# A minibinder on the helices and strands of a fatty acid-binding protein

The surface this binder covers runs from a short helical stretch of the target across neighbouring β-strands to a loop beside them, and it mixes nonpolar, polar and charged side chains. The target is the liver-like fatty acid-binding protein of Aethina tumida, or possibly one domain of it, and the binder is a helical miniprotein of 94 residues. All structures and effects on binding described here are computed, not measured.

Target sequence: MVTIAGKYVHEKHTNLVEYLVATGIPEELAKKADASKPEVVIDVDGKKIQLVTTFTPEHVFTSNYVDGEEVDELSGTVKDAKSTAVIKGDVLEVSSKYNDGKVGSKVYKFTDEGFTVTLTKTGAPEATLTFKRS

Starting binder: SKEEEIEEIVKELSDETFFKKVNKIVMAFAKDPKKAKNENVIDFMFYLYVNIFSSNSDAEEAREKFINALKKKGKEKLPEEVFEAMLKVLKEED

Computed backbone of the complex, before any changes:
Amino acid sequence: MVTIAGKYVHEKHTNLVEYLVATGIPEELAKKADASKPEVVIDVDGKKIQLVTTFTPEHVFTSNYVDGEEVDELSGTVKDAKSTAVIKGDVLEVSSKYNDGKVGSKVYKFTDEGFTVTLTKTGAPEATLTFKRS
Amino acid sequence: SKEEEIEEIVKELSDETFFKKVNKIVMAFAKDPKKAKNENVIDFMFYLYVNIFSSNSDAEEAREKFINALKKKGKEKLPEEVFEAMLKVLKEED
């Protein structure tokens, strides 16, 4: 039983550019993300789950979920995804359904050392990122 | 100035049109090999993509982030033709 909340620093990843491009991200932006070593801060307050990914102090991405409840998420210019985050023991699973019928997931597996997250989406190769607890 | 004209247009756009126009700007510059190799341009587009299109950004916050980024990063680091191209996209009819 590990604490999910905390600060994590990027260690390694695989297939991130291939995943991002397949999901519709321009290659030059995907390469920028691939070269970054972001930090992730996860906060859990009751059922509220927040993940803040900081690439630089000026490049910050925030995700907000409510455990077990579906929320709307932006993908590009519109709210076109519905996502449900669930905490099951040492696993945080985010499942997404898109307006075009595609589905995706982000499965975070936590240990005392950090987490590994596996990214999937219909038509895209799987990506994996590993973060160490800071 | 072109920066001030951009700010005025952005404040008047509907939420849907604002996000659509910003996305069009980001994609136009990120896919153009000549513009994408300018580090200041691609960094600015990465800023827009990451900070404005986060899963929970609301339109008011997103407009503030866009305007602040223009003031801080645009004036000193972006070529004049980038401001011209942004204005062209913002003024296009849908």

At the outset, the binder's fourth helix lies across the target's helical Leu29, Lys32 and Ala33 and its strand residues Phe55, His59, Val60 and Phe61. The binder's following loop reaches target Thr62 and Asn64, while its second helix meets target Pro26 and Thr77. Each candidate carries one or two binder mutations and is compared with the parent, the best design so far.

## The rim of the interface

The first candidate changes alanine 36 to glycine and asparagine 56 to arginine, and predicted binding stays about the same. Glycine keeps only a trace of alanine's contact with target Glu28. Arginine gives up the hydrogen bond to target Asn64 and merely grazes target Glu73 and Leu74. Binder Ile42 also loses its packing against target Leu29, and binder Ser55 its bond to the target's Thr62 backbone. These contacts seem dispensable here, and the starting design remains the parent.

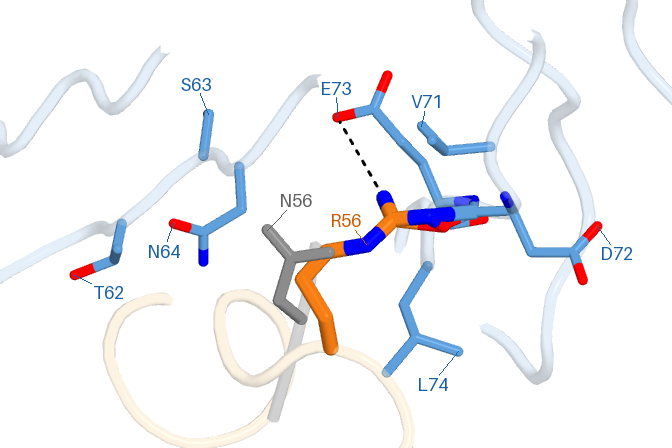
Asparagine 56 to arginine, with the old side chain in gray, the new one in orange and target residues, including Asn64, Glu73 and Leu74, in blue. Throughout, dashed lines are the polar contacts of just the one model drawn; the discussion ignores those that don't recur across predictions.

Alanine 30 to valine, together with aspartate 43 to serine, is predicted to diminish binding greatly. In the parent, Ala30 rests against target Pro26 and Leu29, and Asp43 forms a salt bridge with target Lys32. The candidate cannot be placed reliably on the target, so its contacts are unknown. Branched valine may crowd a tight spot, and neutral serine cannot replace a charge pair, but either mutation could be responsible.

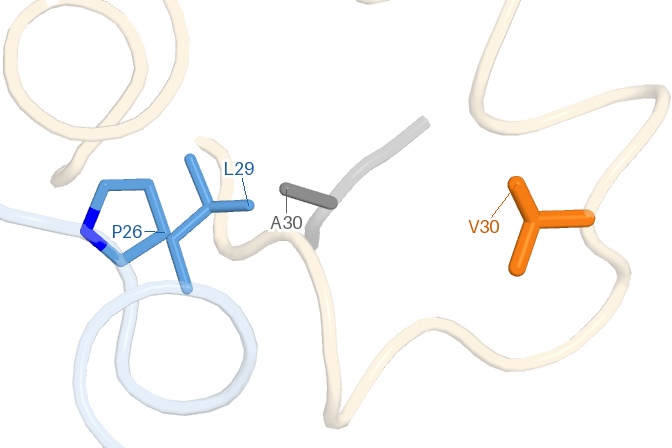
Alanine 30 to valine beside target Pro26 and Leu29, with the candidate laid onto the parent's pose.

Pairing phenylalanine 19 to tyrosine with phenylalanine 53 to asparagine leaves predicted binding essentially level. Binder Phe19 has no lasting target contact, whereas tyrosine lies against target Leu74 and Thr77 and makes a backbone hydrogen bond with the latter. Binder position 53 trades contact with target Thr77 for packing and a backbone hydrogen bond at target Gly76, and binder Ser55 loses its bond to target Thr62. Gains and losses may cancel, and neither mutation is kept.

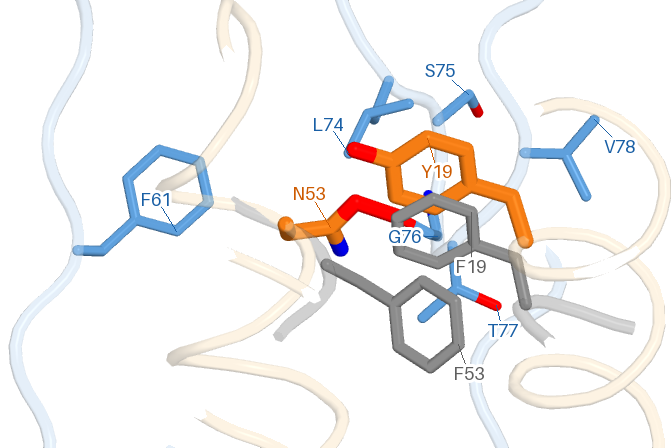
Phenylalanine 53 to asparagine and phenylalanine 19 to tyrosine near target Leu74, Gly76 and Thr77.

## The face and edge of the strands

With asparagine 23 to leucine and serine 54 to glutamate, the binder is far less likely to bind, by the model. The parent's Asn23 touches target Thr77, and its small Ser54 sits against target Phe61. No trustworthy arrangement emerges for the candidate. A long, charged glutamate could be costly beside an aromatic ring, though its effect cannot be separated from leucine's.

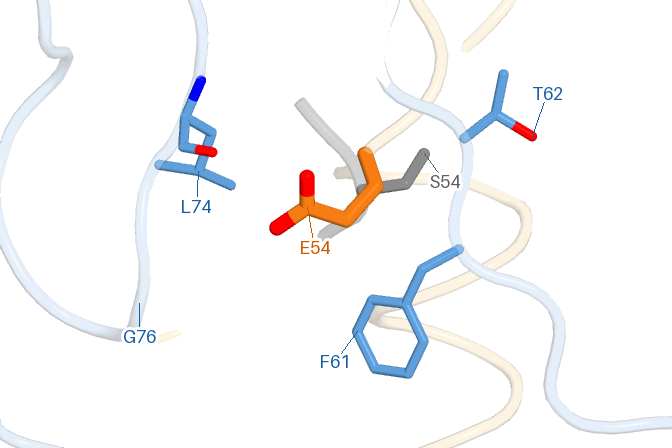
Serine 54 to glutamate among target Phe61, Thr62, Leu74 and Gly76.

Valine 50 to asparagine, on its own, brings a large predicted loss. Binder Val50 nestles among target Phe55, His59, Val60 and Phe61, and without it the model finds no convincing complex. Asparagine is similar in size, so polarity is the likely problem: burying an amide strips away its water, a cost that needs new hydrogen bonds to repay it.

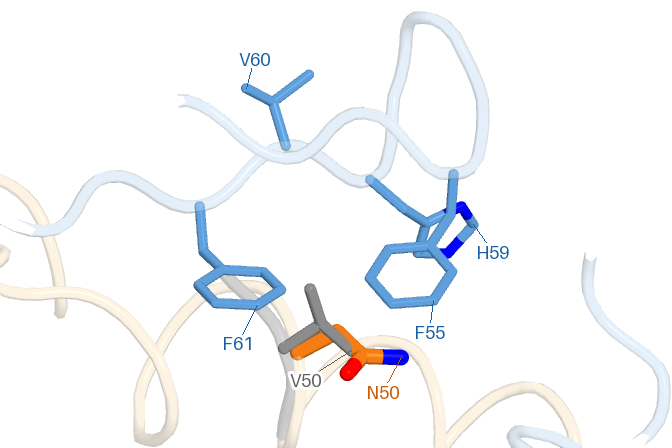
Valine 50 to asparagine against target Phe55, His59, Val60 and Phe61.

Changing serine 55 to threonine makes little difference to predicted binding. Serine bonds to the target's Thr62 backbone and touches target Glu73. Threonine pairs backbone to backbone with Thr62, contacts target Ser63 and Glu73, and hydrogen bonds to Glu73. Binder Asp43 also gains a bond to target His59. Surface hydrogen bonds compete with water, which may be why the additions count for so little. The parent keeps serine.

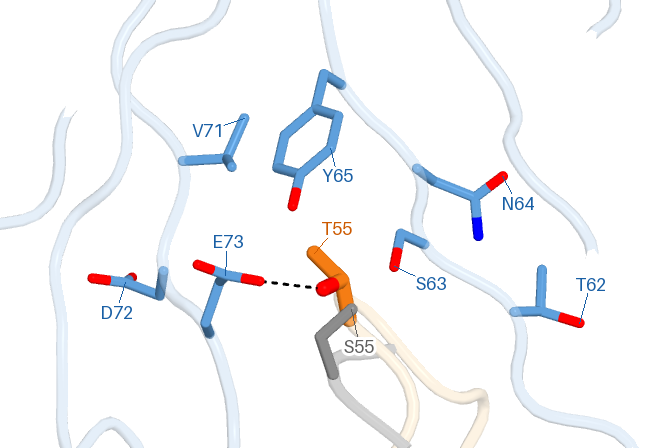
Serine 55 to threonine with target Thr62, Ser63 and Glu73.

Tyrosine 47 to phenylalanine, combined with alanine 69 to methionine, is predicted to boost binding. Tyrosine leans on target His59, while phenylalanine, lacking the hydroxyl, only brushes target Glu58 and His59. In the binder's fifth helix, methionine reaches Glu58 where alanine has no steady contact. Binder Asp43 gains hydrogen bonding to His59, although it also nears the like charge of Glu58, and binder Ala30, Ala36 and Ile42 lose packing around target Glu28 and Leu29. The binder may be settling toward the strands, but neither mutation can be credited alone. This candidate becomes the parent.

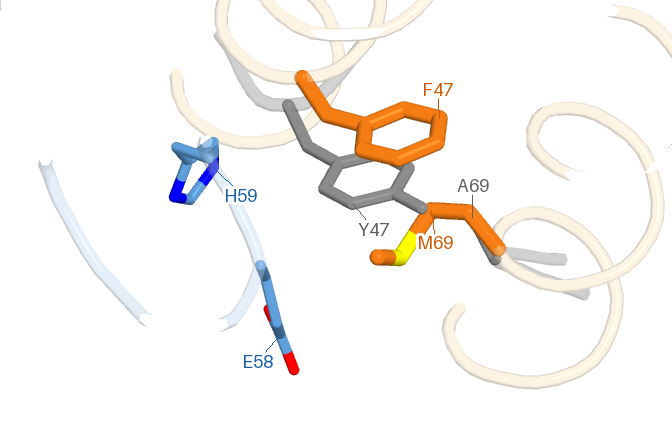
Tyrosine 47 to phenylalanine and alanine 69 to methionine beside target Glu58 and His59.

The next candidate changes isoleucine 42 to valine and returns phenylalanine 47 to tyrosine, with no appreciable predicted change. Both aliphatic side chains skim target Leu29 and Lys32, and both rings skim target Glu58 and His59. Binder Met69 loses its contact with Glu58. This cautions against explaining the previous gain solely by that contact or by the missing hydroxyl. The parent retains Ile42 and Phe47.

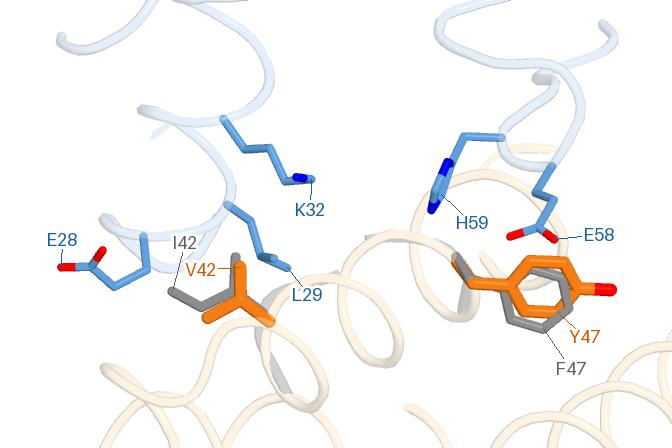
Isoleucine 42 to valine and phenylalanine 47 to tyrosine with target Leu29, Lys32, Glu58 and His59.

Serine 55 to threonine, now made in this parent, is again neutral by the model. Serine here only grazes target Thr62, while threonine makes a backbone pairing with it and both touches and bonds to target Glu73. Binder Asn56 also settles against target Asn64. Once more a richer polar network brings no evident advantage, and serine stays.

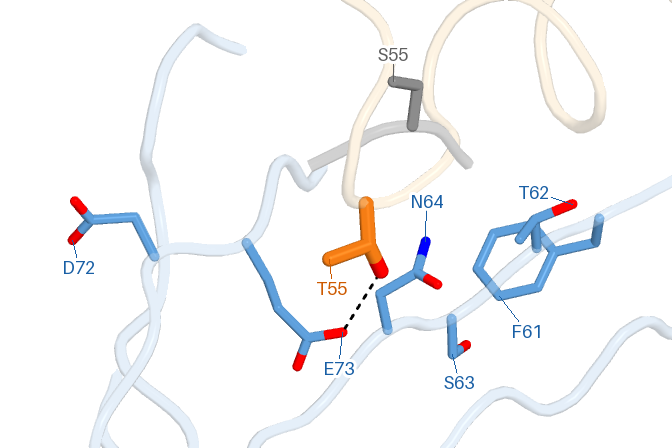
Serine 55 to threonine near target Thr62, Asn64 and Glu73.

## The flanks and the central cleft

A predicted loss follows from phenylalanine 19 to leucine with lysine 72 to alanine. Binder position 19 goes from no steady contact to a faint one with target Thr77. Alanine removes the salt bridge that binder Lys72 makes with target Glu58. Losing that charge pair is a plausible cause, especially with the binder's acidic Asp43 close to Glu58, but leucine may contribute too.

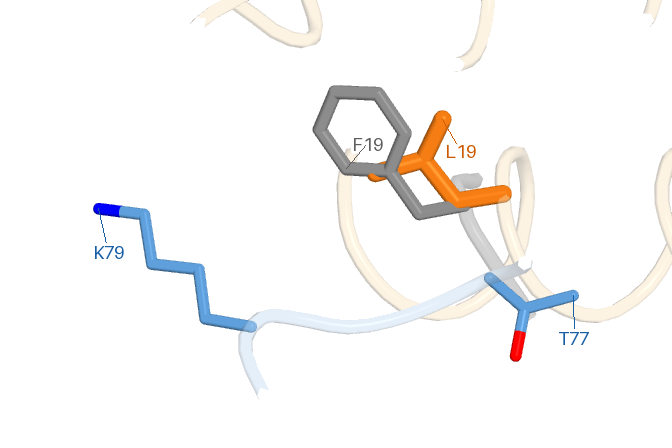
Phenylalanine 19 to leucine near target Thr77 and Lys79.

Mutating phenylalanine 46 to valine is predicted to diminish binding sharply. The parent's ring spans the cleft between the target's helix and strands, touching Leu29, Lys32 and Ala33 on one side and Phe55 and His59 on the other. With valine, the binder has no dependable placement. Since valine is also hydrophobic, the likely lesson is that this position needs size and reach as well.

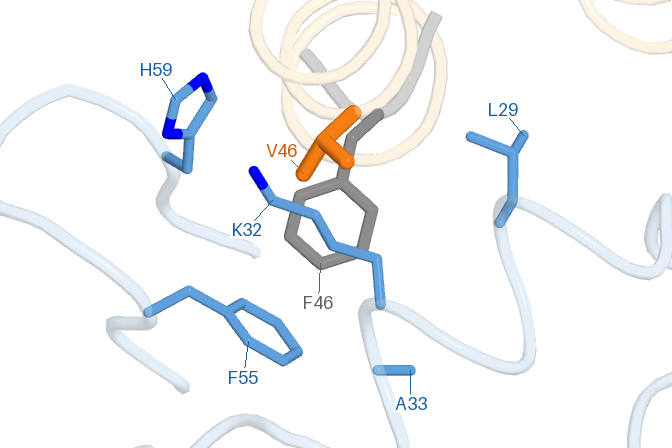
Phenylalanine 46 to valine amid target Leu29, Lys32, Ala33, Phe55 and His59.

## Along the exposed strand backbone

Predicted binding holds steady when the mutation is asparagine 56 to serine. In this parent, asparagine makes only glancing contact with target Asn64 and Asp72, and serine does likewise with target Thr62 and Asn64. Exchanging small polar residues at a loosely engaged position apparently matters little, and asparagine is retained.

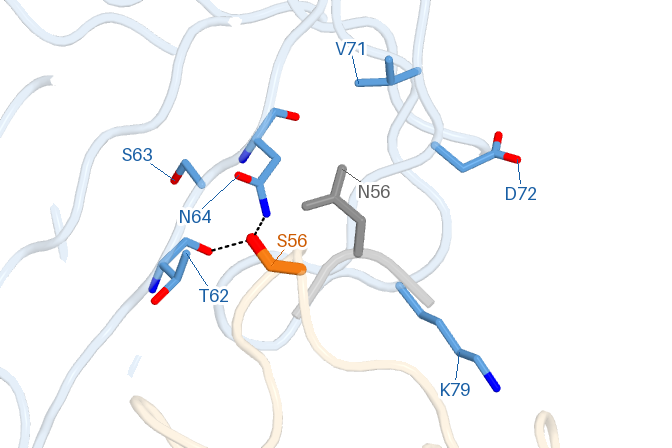
Asparagine 56 to serine with target Thr62, Asn64 and Asp72.

Serine 54 to glutamate plus asparagine 56 to phenylalanine makes the candidate less likely to bind, by the model. Glutamate still lies against target Phe61, but phenylalanine finds no steady partner in place of asparagine's light contacts. Further along the binder, Asp43 loses its backbone hydrogen bond with target His59, and Asn51 its bond to the target's Val60 backbone. The larger glutamate may nudge the helix off the strand. That fits both candidates containing it, although neither isolates it.

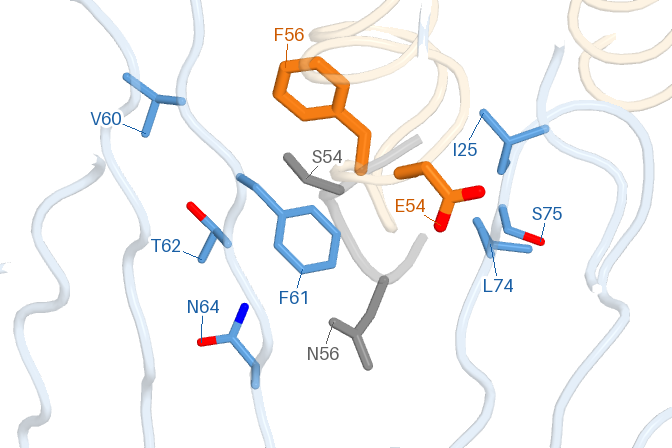
Serine 54 to glutamate and asparagine 56 to phenylalanine near target Val60, Phe61, Thr62 and Asn64.

For asparagine 51 to arginine with lysine 73 to tyrosine, the predicted loss is large. The parent's Asn51 hydrogen bonds to the target backbone at Glu58 and Val60, and its Lys73 forms a salt bridge with Glu58. The candidate's position is too uncertain to read contacts from. Arginine is probably too long to reproduce the amide's geometry, and tyrosine lacks the positive charge, so both are suspects.

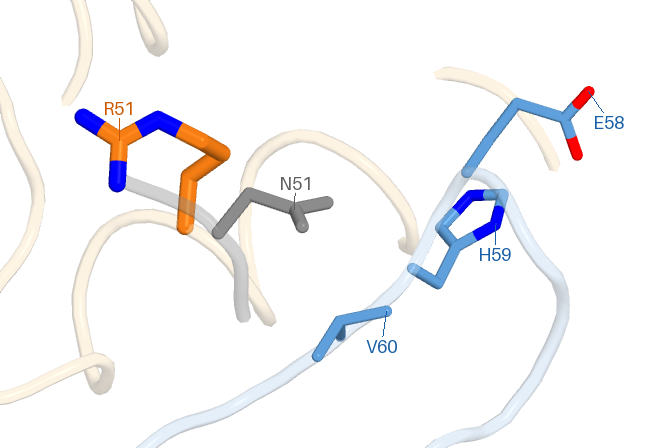
Asparagine 51 to arginine beside target Glu58, His59 and Val60.

## The target loop and the adjoining strands

Phenylalanine 53 to leucine gives a large predicted gain. The ring presses against target Leu74 and Thr77, whereas leucine only lightly meets target Leu74 and Ser75, so the local contacts do not explain the result. Nearby, however, binder Asn56 gains a backbone pairing with target Thr62, packing against Ser63 and a hydrogen bond to Asn64. A smaller but still nonpolar side chain may let the binder's loop seat along the strand. This candidate becomes the parent.

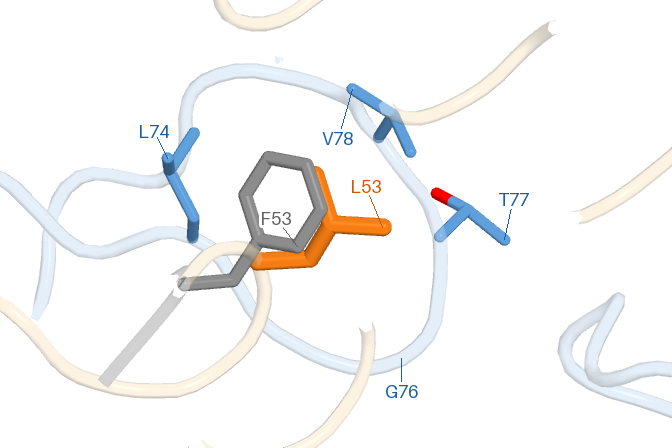
Phenylalanine 53 to leucine by target Leu74, Gly76, Thr77 and Val78.

With glutamate 16 to leucine and asparagine 23 to histidine, the binder is more likely to bind, by the model. Binder position 16 has no steady target contact before or after, and histidine rests on target Val78 just as asparagine does in the parent. The contacts leave this gain unexplained. Both mutations, which lie in the second helix, are carried forward.

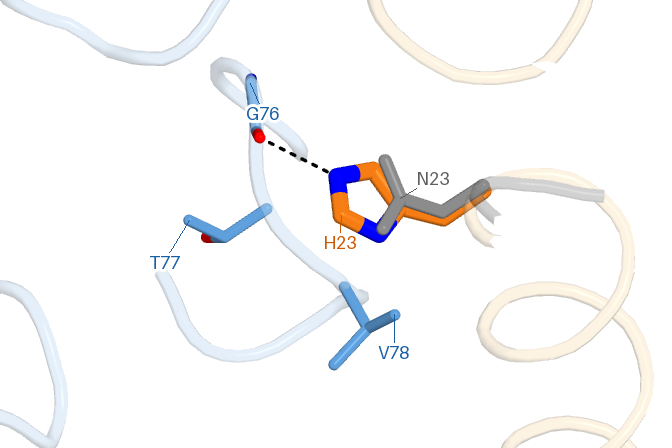
Asparagine 23 to histidine next to target Gly76, Thr77 and Val78.

Combining valine 50 to asparagine with serine 55 to threonine is predicted to diminish binding severely. The parent's Val50 sits against target Phe55, Val60 and Phe61, and its Ser55 touches target Thr62 and bonds to that residue's backbone. The candidate yields no reliable complex. Because threonine alone is neutral in earlier parents and asparagine alone is very damaging, the loss most likely comes from position 50. The parent stands.

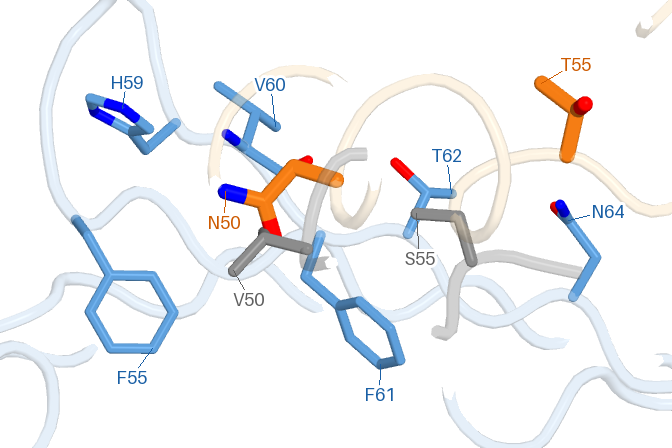
Valine 50 to asparagine and serine 55 to threonine with target Phe55, Val60, Phe61 and Thr62.

## The whole interface

The best design carries glutamate 16 to leucine, asparagine 23 to histidine, tyrosine 47 to phenylalanine, phenylalanine 53 to leucine and alanine 69 to methionine. By the model, it is far more likely to bind than the starting design, and its interface is predicted with confidence.

Final binder: SKEEEIEEIVKELSDLTFFKKVHKIVMAFAKDPKKAKNENVIDFMFFLYVNILSSNSDAEEAREKFINMLKKKGKEKLPEEVFEAMLKVLKEED

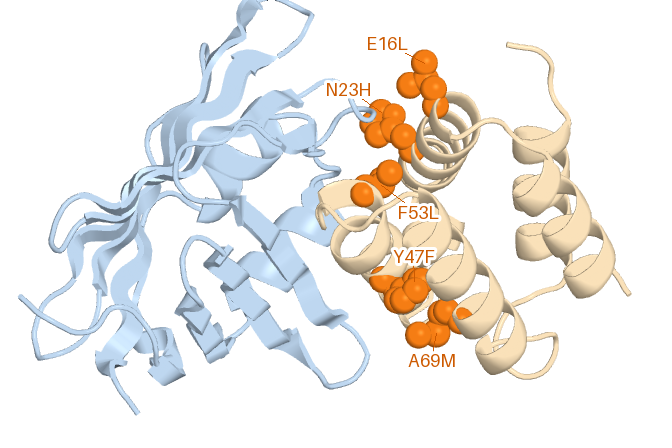
The final complex, with the target in pale blue, the binder in pale orange and side chains that differ from the start as orange spheres.

The predictions favor a hydrophobic centre on the binder's fourth helix: a large ring at position 46 to span the target's helix and strands, and a compact nonpolar residue at 50 against target Phe55, Val60 and Phe61. At binder position 53, beside target Leu74, they prefer leucine to phenylalanine. Single mutations support all three preferences.

Paired mutations suggest, less firmly, keeping the binder small at 30 and 54, keeping its Asn51 for bonding to the target backbone, and matching charges, with binder Asp43 opposite target Lys32 and a binder lysine near target Glu58. The binder's Phe47 and Met69 are favored as a pair, as are its Leu16 and His23. Its loop positions 55 and 56 accept other small polar residues in the parents tested, but extra hydrogen bonds from threonine 55 bring no predicted gain. The changes to avoid are shrinking binder Phe46, making Val50 polar and, more tentatively, placing glutamate at 54 or removing the flanking salt bridges.